# Swapping side chains on a minibinder for an allene oxide cyclase barrel-like protein

The target was an allene oxide cyclase barrel-like domain-containing protein from Actinomycetes.

Target sequence: MTGTAASLNRVDGAWADSTTLNFLHTLTGALRAWEAIPEVPLLTIPRAGVWEVNFQVRGVALLPAPGAANTDTGVVAGMYKNGALVAGTEAMVIYHSELAGDQGKQIQATGSRQFMHLFAAGDTVGLGAYRLGTFGSAAVVSNGDGRTYISAHWVAPEGDTPA

Starting binder: DNDLEAFLNFDDNTEIDFSPHLPKHHKGGEPDFEDLKAARFDAVEERAGKEISPKAYKKLSEFFDQMEKNYKAEMKELKQ

None of these binders was made or tested, so every structure and outcome is a computed prediction.

## Round 1: G28S

The binder's Gly28 sat in a loop, with no stable contact to the target. Swapping it for serine was predicted to be tolerated. Ser28 found no lasting partner either, which probably explains the indifference, and the starting design remained the baseline.

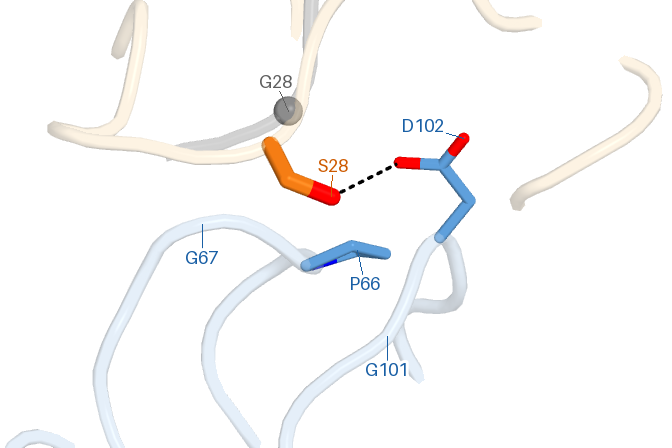
G28S near the target's Pro66, Gly67, Gly101 and Asp102, with the old side chain gray, the new one orange and target residues blue. Throughout, dashed lines are the polar contacts of just the one model drawn; a bond that most other predictions lack is treated as absent in the text.

## Round 2: E15S and E62Y

Glu15, on the binder's strand, lay against the target's Lys105 and Ile107, close to its like-charged Glu98. Glu62, in the binder's third helix, grazed target Thr26.

The modelled interface deteriorated, and the pair was dropped. Ser15 kept only Ile107, while Tyr62 leaned on target Thr26 and Thr28. Elsewhere, binder Lys59 and Glu74 lost hydrogen bonds to the target backbone, and binder Phe18 left target Leu62. The bulky tyrosine may have shifted the helix, though this round could not separate the swaps.

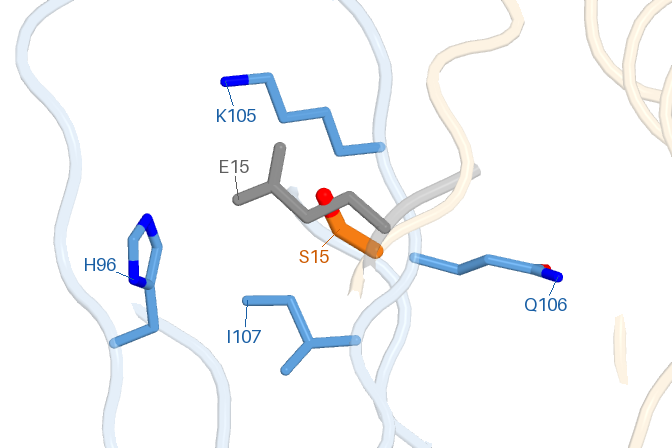
E15S beside the target's His96, Lys105, Gln106 and Ile107.

## Round 3: S19A and M75N

Binder loop residue Ser19 rested on target Gln103, and Met75, in the third helix, on target Phe135.

The pair was computed to be neutral and was not kept. Ala19 only brushed target Gly104, and Asn75 had no consistent contact. Phe135 also lost binder Leu78 but gained binder Asn70, perhaps in compensation.

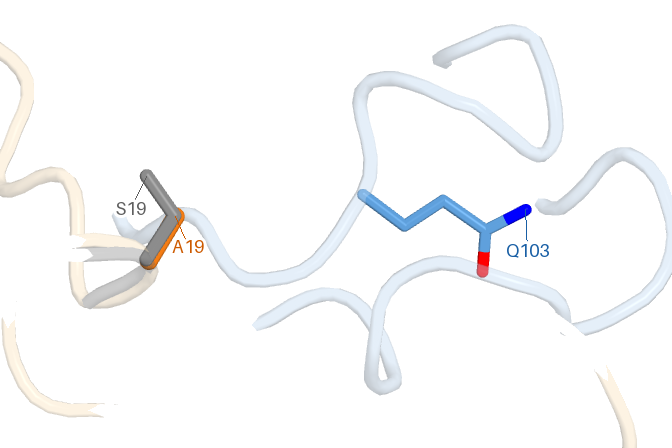
S19A next to the target's Gln103.

## Round 4: L4K and L78G

Leu4, in the binder's first helix, skimmed target Leu24, while Leu78, near the binder's end, lay on target Phe135.

The prediction hardly moved, so the baseline stood. Lys4 reached target Asn143 and Gly78 held nothing. Binder Asn2 and Phe7 lost hydrogen bonds too, suggesting that contacts near either end of the chain mattered little.

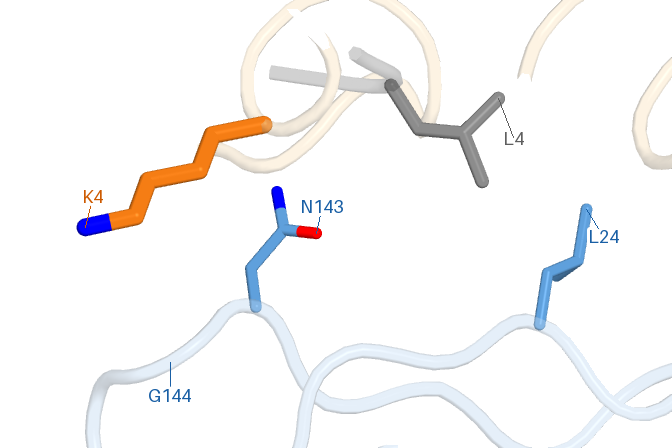
L4K with the target's Leu24, Asn143 and Gly144.

## Round 5: F10M and R40W

The binder's loop residue Phe10 lay on target Gln108 and made a backbone hydrogen bond to target Arg58. Arg40, in the binder's second helix, rested against target Leu62.

Together the swaps were computed to be favorable, and they entered the baseline. Met10 preserved both contacts. Trp40 covered Leu62 and added a hydrogen bond to target Gln106, which binder Phe18 stopped touching, while binder Ser19 bonded to the backbone of target Gly104. Tryptophan plausibly suits this spot by offering a broad nonpolar face to the leucine and an NH to the glutamine, although Met10 may share the credit.

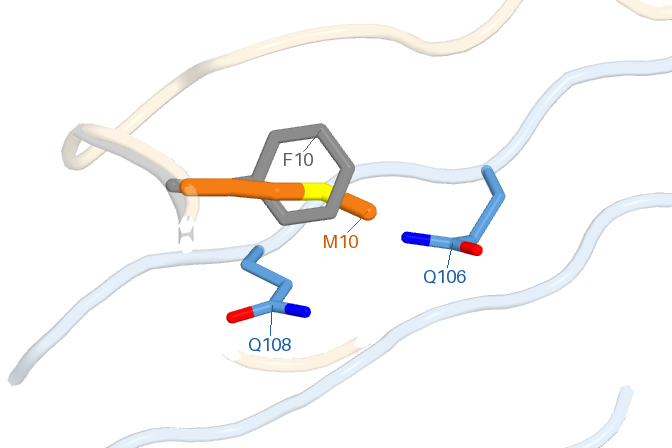
F10M alongside the target's Gln106 and Gln108.

## Round 6: E15S and S19P

In the new baseline, binder Glu15 formed a salt bridge with target Lys105 and touched Ile107, still near Glu98. Binder Ser19 contacted target Gln103 and Gly104.

These swaps were predicted to be tolerated, but were not adopted. Ser15 lay against Lys105, and Pro19 kept Gln103 without the Gly104 bond. Binder Asp17 took over the salt bridge, which may have cushioned the change. The result also cast suspicion on E62Y, or its pairing with E15S, in round 2.

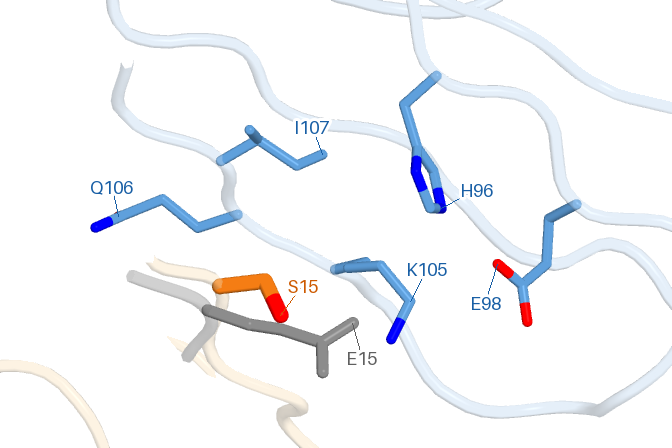
E15S among the target's His96, Glu98, Lys105, Gln106 and Ile107.

## Round 7: P31A and L78Y

Binder loop residue Pro31 sat against target Pro66, and binder Leu78 against target Phe135.

The modelled interface held level, leaving the baseline unchanged. Ala31 merely grazed target Pro66 and Gly67, while Tyr78 spanned target Ala69 and Phe135. Binder Gly29 gained a backbone bond to Gly67. With both glycine and tyrosine accepted, position 78 looked peripheral.

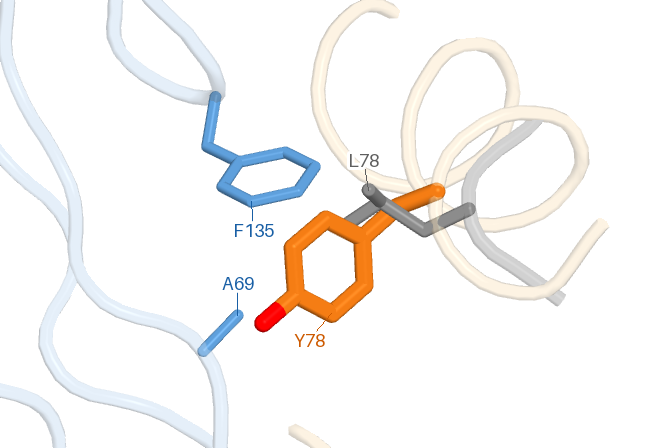
L78Y by the target's Ala69 and Phe135.

## Round 8: F7V

Phe7, in the binder's first helix, touched the target's Leu24, Val60 and Gln106, and its backbone bonded to target Gln108.

Valine was computed to be neutral here and was not carried forward. Val7 retained no stable contact, so the ring apparently contributed less than its position suggested. The contacts do not explain why.

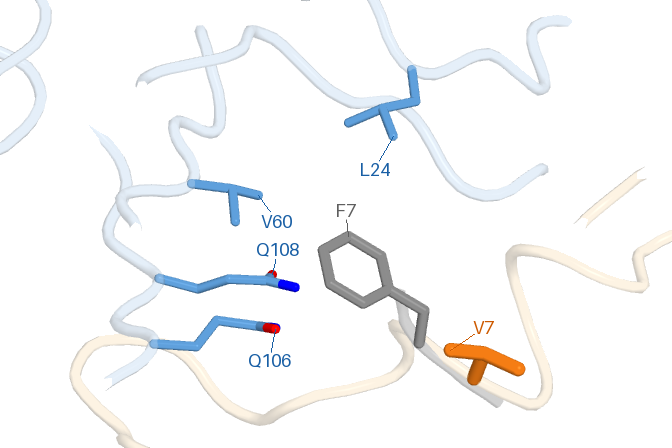
F7V facing the target's Leu24, Val60, Gln106 and Gln108.

## Round 9: N2L

The binder's Asn2 hydrogen-bonded to target Asn22 and Asn143. Leucine in its place was predicted to be tolerated, and the baseline stayed. Leu2 still reached Asn22 through its backbone, and binder Leu4 settled on target Leu24. Exposed polar bonds compete with water, so Asn2's may have been worth little.

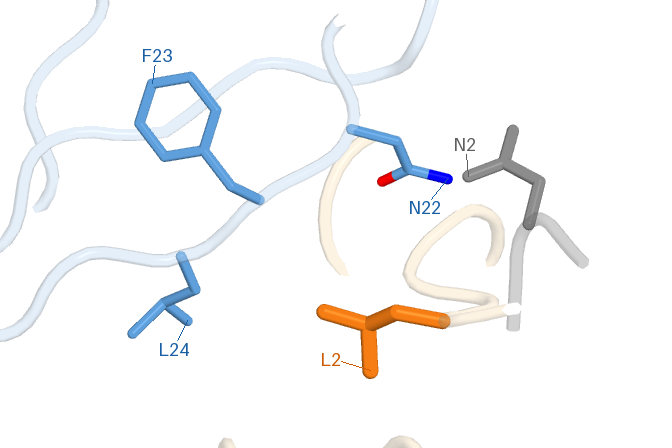
N2L near the target's Asn22, Phe23 and Leu24, with the old binder laid onto the new pose.

## Round 10: P31A and E74R

Binder Pro31 touched target Pro66. Glu74, in the binder's third helix, paired with target Arg131, lay against Thr134 and Phe135, and bonded to the Phe135 backbone.

Little changed in the prediction, and neither swap was kept. Ala31 barely reached Pro66, while Arg74 retained only the packing on Phe135. Since even a charge reversal passed, the salt bridge was probably dispensable.

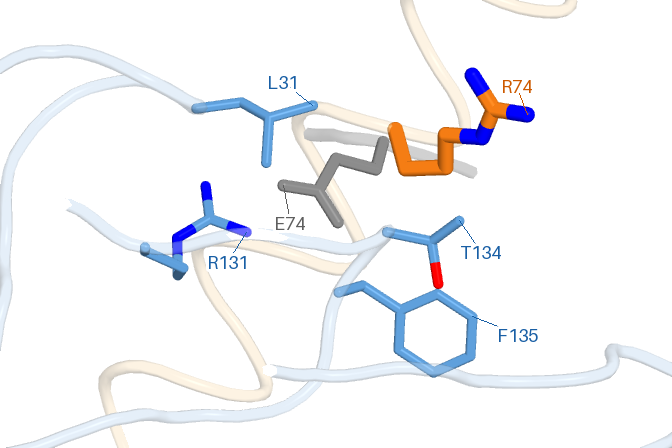
E74R with the target's Leu31, Arg131, Thr134 and Phe135.

## Round 11: D17N

Asp17, on the binder's strand, rested against target Lys105. Removing its charge was computed to be neutral, so the baseline carried on. Asn17 sat against the same lysine, suggesting that a similar shape sufficed while binder Glu15 remained nearby.

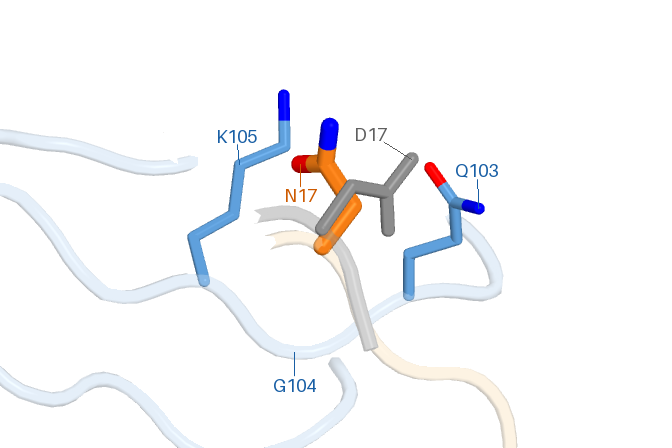
D17N beside the target's Gln103, Gly104 and Lys105.

## Round 12: F63L and M67F

Both positions lie in the binder's third helix. Phe63 spread across the target's Leu24, Thr26, Val60, Leu62 and Ser137 to Ala139, with a backbone bond to Ser137. Met67 touched the target's Leu62, Pro64, Gly136 and Ser137.

The pair was predicted to be advantageous and joined the baseline. Leu63 kept a smaller footprint on Leu62, Ser137 and Ala138, along with the backbone bond. Phe67 met the target's Pro64, Pro66 and Phe135, and binder Leu36 also reached Pro66. The Glu74 salt bridge and Trp40 hydrogen bond disappeared. Aromatic rings pack well against prolines and other aromatics, so moving the ring a turn along the helix may have improved the fit, but neither swap was tried alone.

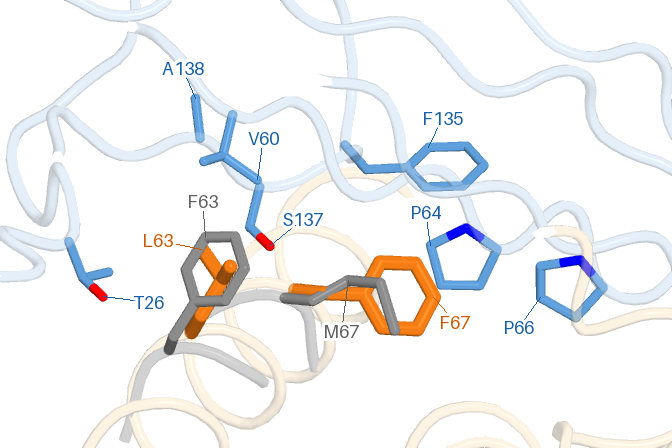
F63L and M67F against the target's Thr26, Val60, Pro64, Pro66, Phe135, Ser137 and Ala138.

## Round 13: T14E

Thr14, on the binder's strand, made only glancing contact with target Gln106, Ile107 and Gln108.

With this single swap the modelled interface improved, giving a new baseline. Glu14 was just as loosely engaged, so its own contacts do not explain the gain. The effect may have been indirect: in the binder's first helix, Glu5 reached target Asn143, and Leu8 met target Leu24 and took over Phe7's backbone bond to Gln108.

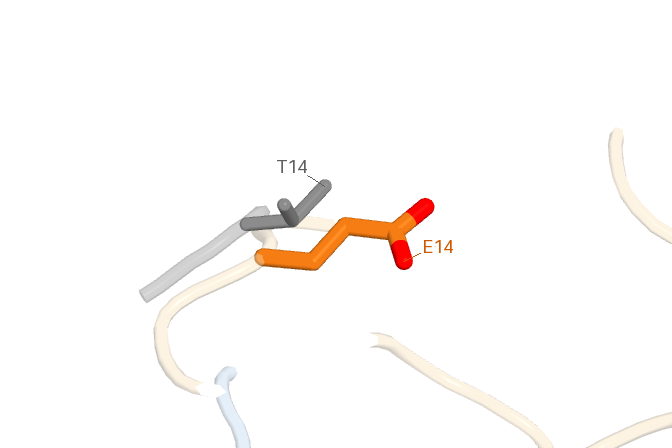
T14E, with no target residue close enough to be drawn.

## Round 14: N9Q and F18I

Binder loop residue Asn9 hydrogen-bonded to target Arg147. Binder Phe18, just past the strand, covered the target's Leu62, Pro64, Gly104 and Lys105, pairing backbones with Gly104.

This combination was computed to be unfavorable and was discarded. Gln9 lost the hydrogen bond. Ile18 held Gly104 and Lys105 but no longer reached Leu62 or Pro64, and the first helix's contacts from round 13 reverted. A shorter, branched side chain probably left the nonpolar patch less well covered, though either swap could have been responsible.

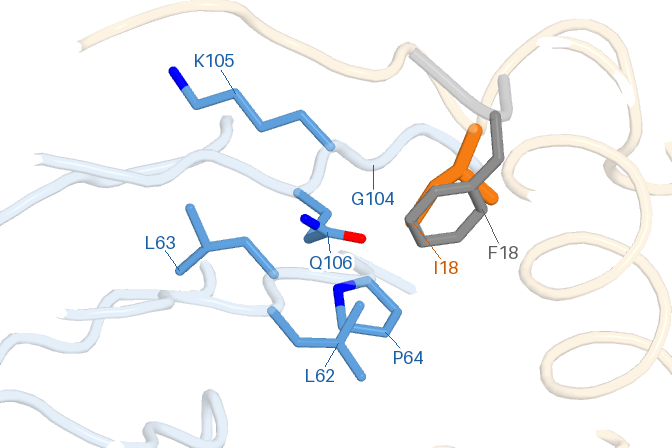
F18I with the target's Leu62, Leu63, Pro64, Gly104, Lys105 and Gln106.

## Round 15: D12Y and Y71Q

Asp12, in the loop before the binder's strand, hydrogen-bonded to the backbone of target Thr110. Tyr71, in the binder's third helix, lay on target Pro66 and Phe135.

The pair was predicted to be severely damaging and was rejected. Tyr12 lost its bond and only skimmed target Arg58 and Gln108, while Gln71 kept Phe135 but lost Pro66. Binder Asn9 and Met10 also released target Arg147. A bulky ring may have unsettled the loop just as the helix lost aromatic packing, but the two effects could not be separated.

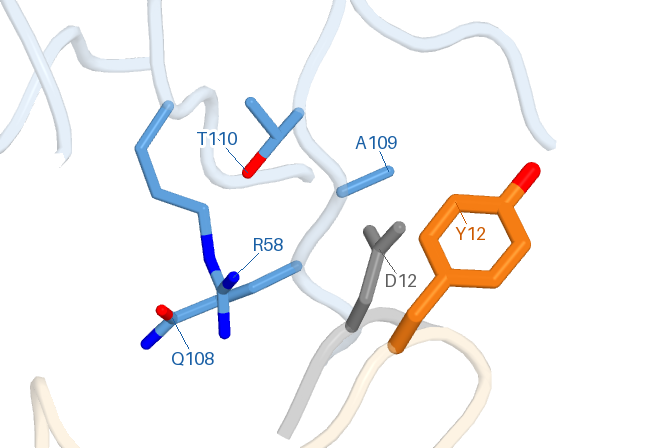
D12Y near the target's Arg58, Gln108, Ala109 and Thr110.

## The final design

The best design was the baseline from round 13, carrying F10M, T14E, R40W, F63L and M67F. It was predicted to be far better than the start, with a confidently modelled interface.

Final binder: DNDLEAFLNMDDNEEIDFSPHLPKHHKGGEPDFEDLKAAWFDAVEERAGKEISPKAYKKLSELFDQFEKNYKAEMKELKQ

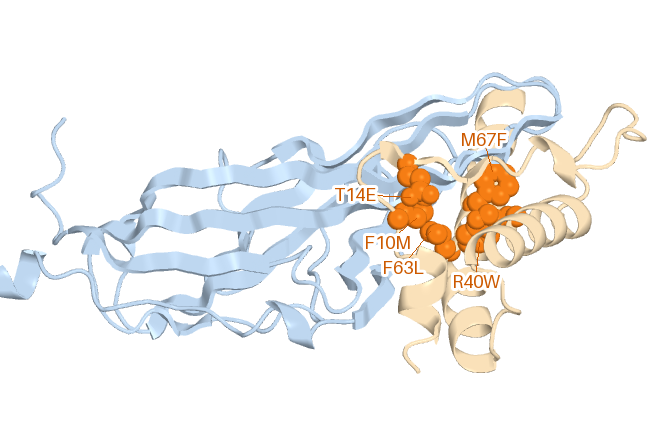
The whole final complex, with the target pale blue, the binder pale orange and side chains that differ from the start as orange spheres.

## What this target wants

The predictions favored backbone pairing of binder Asn13, Ile16 and Phe18 with target Gln108, Gln106 and Gly104. Around that strand, they favored glutamate at binder position 14 and short polar residues at 9 and 12, reaching target Arg147 and Thr110, with Met10 against the glutamines.

They also favored nonpolar cover for the target's Leu62, Pro64, Pro66 and Phe135. The best design supplied this through aromatics at binder positions 18, 40, 67 and 71 and leucine at 63, though the evidence for each came from paired swaps.

Binder positions 2, 4, 7, 17, 19, 28, 31, 74, 75 and 78 accepted the changes tried, and the salt bridge to target Arg131 appeared optional. The combinations to avoid, by these predictions, were E15S with E62Y, N9Q with F18I and, above all, D12Y with Y71Q.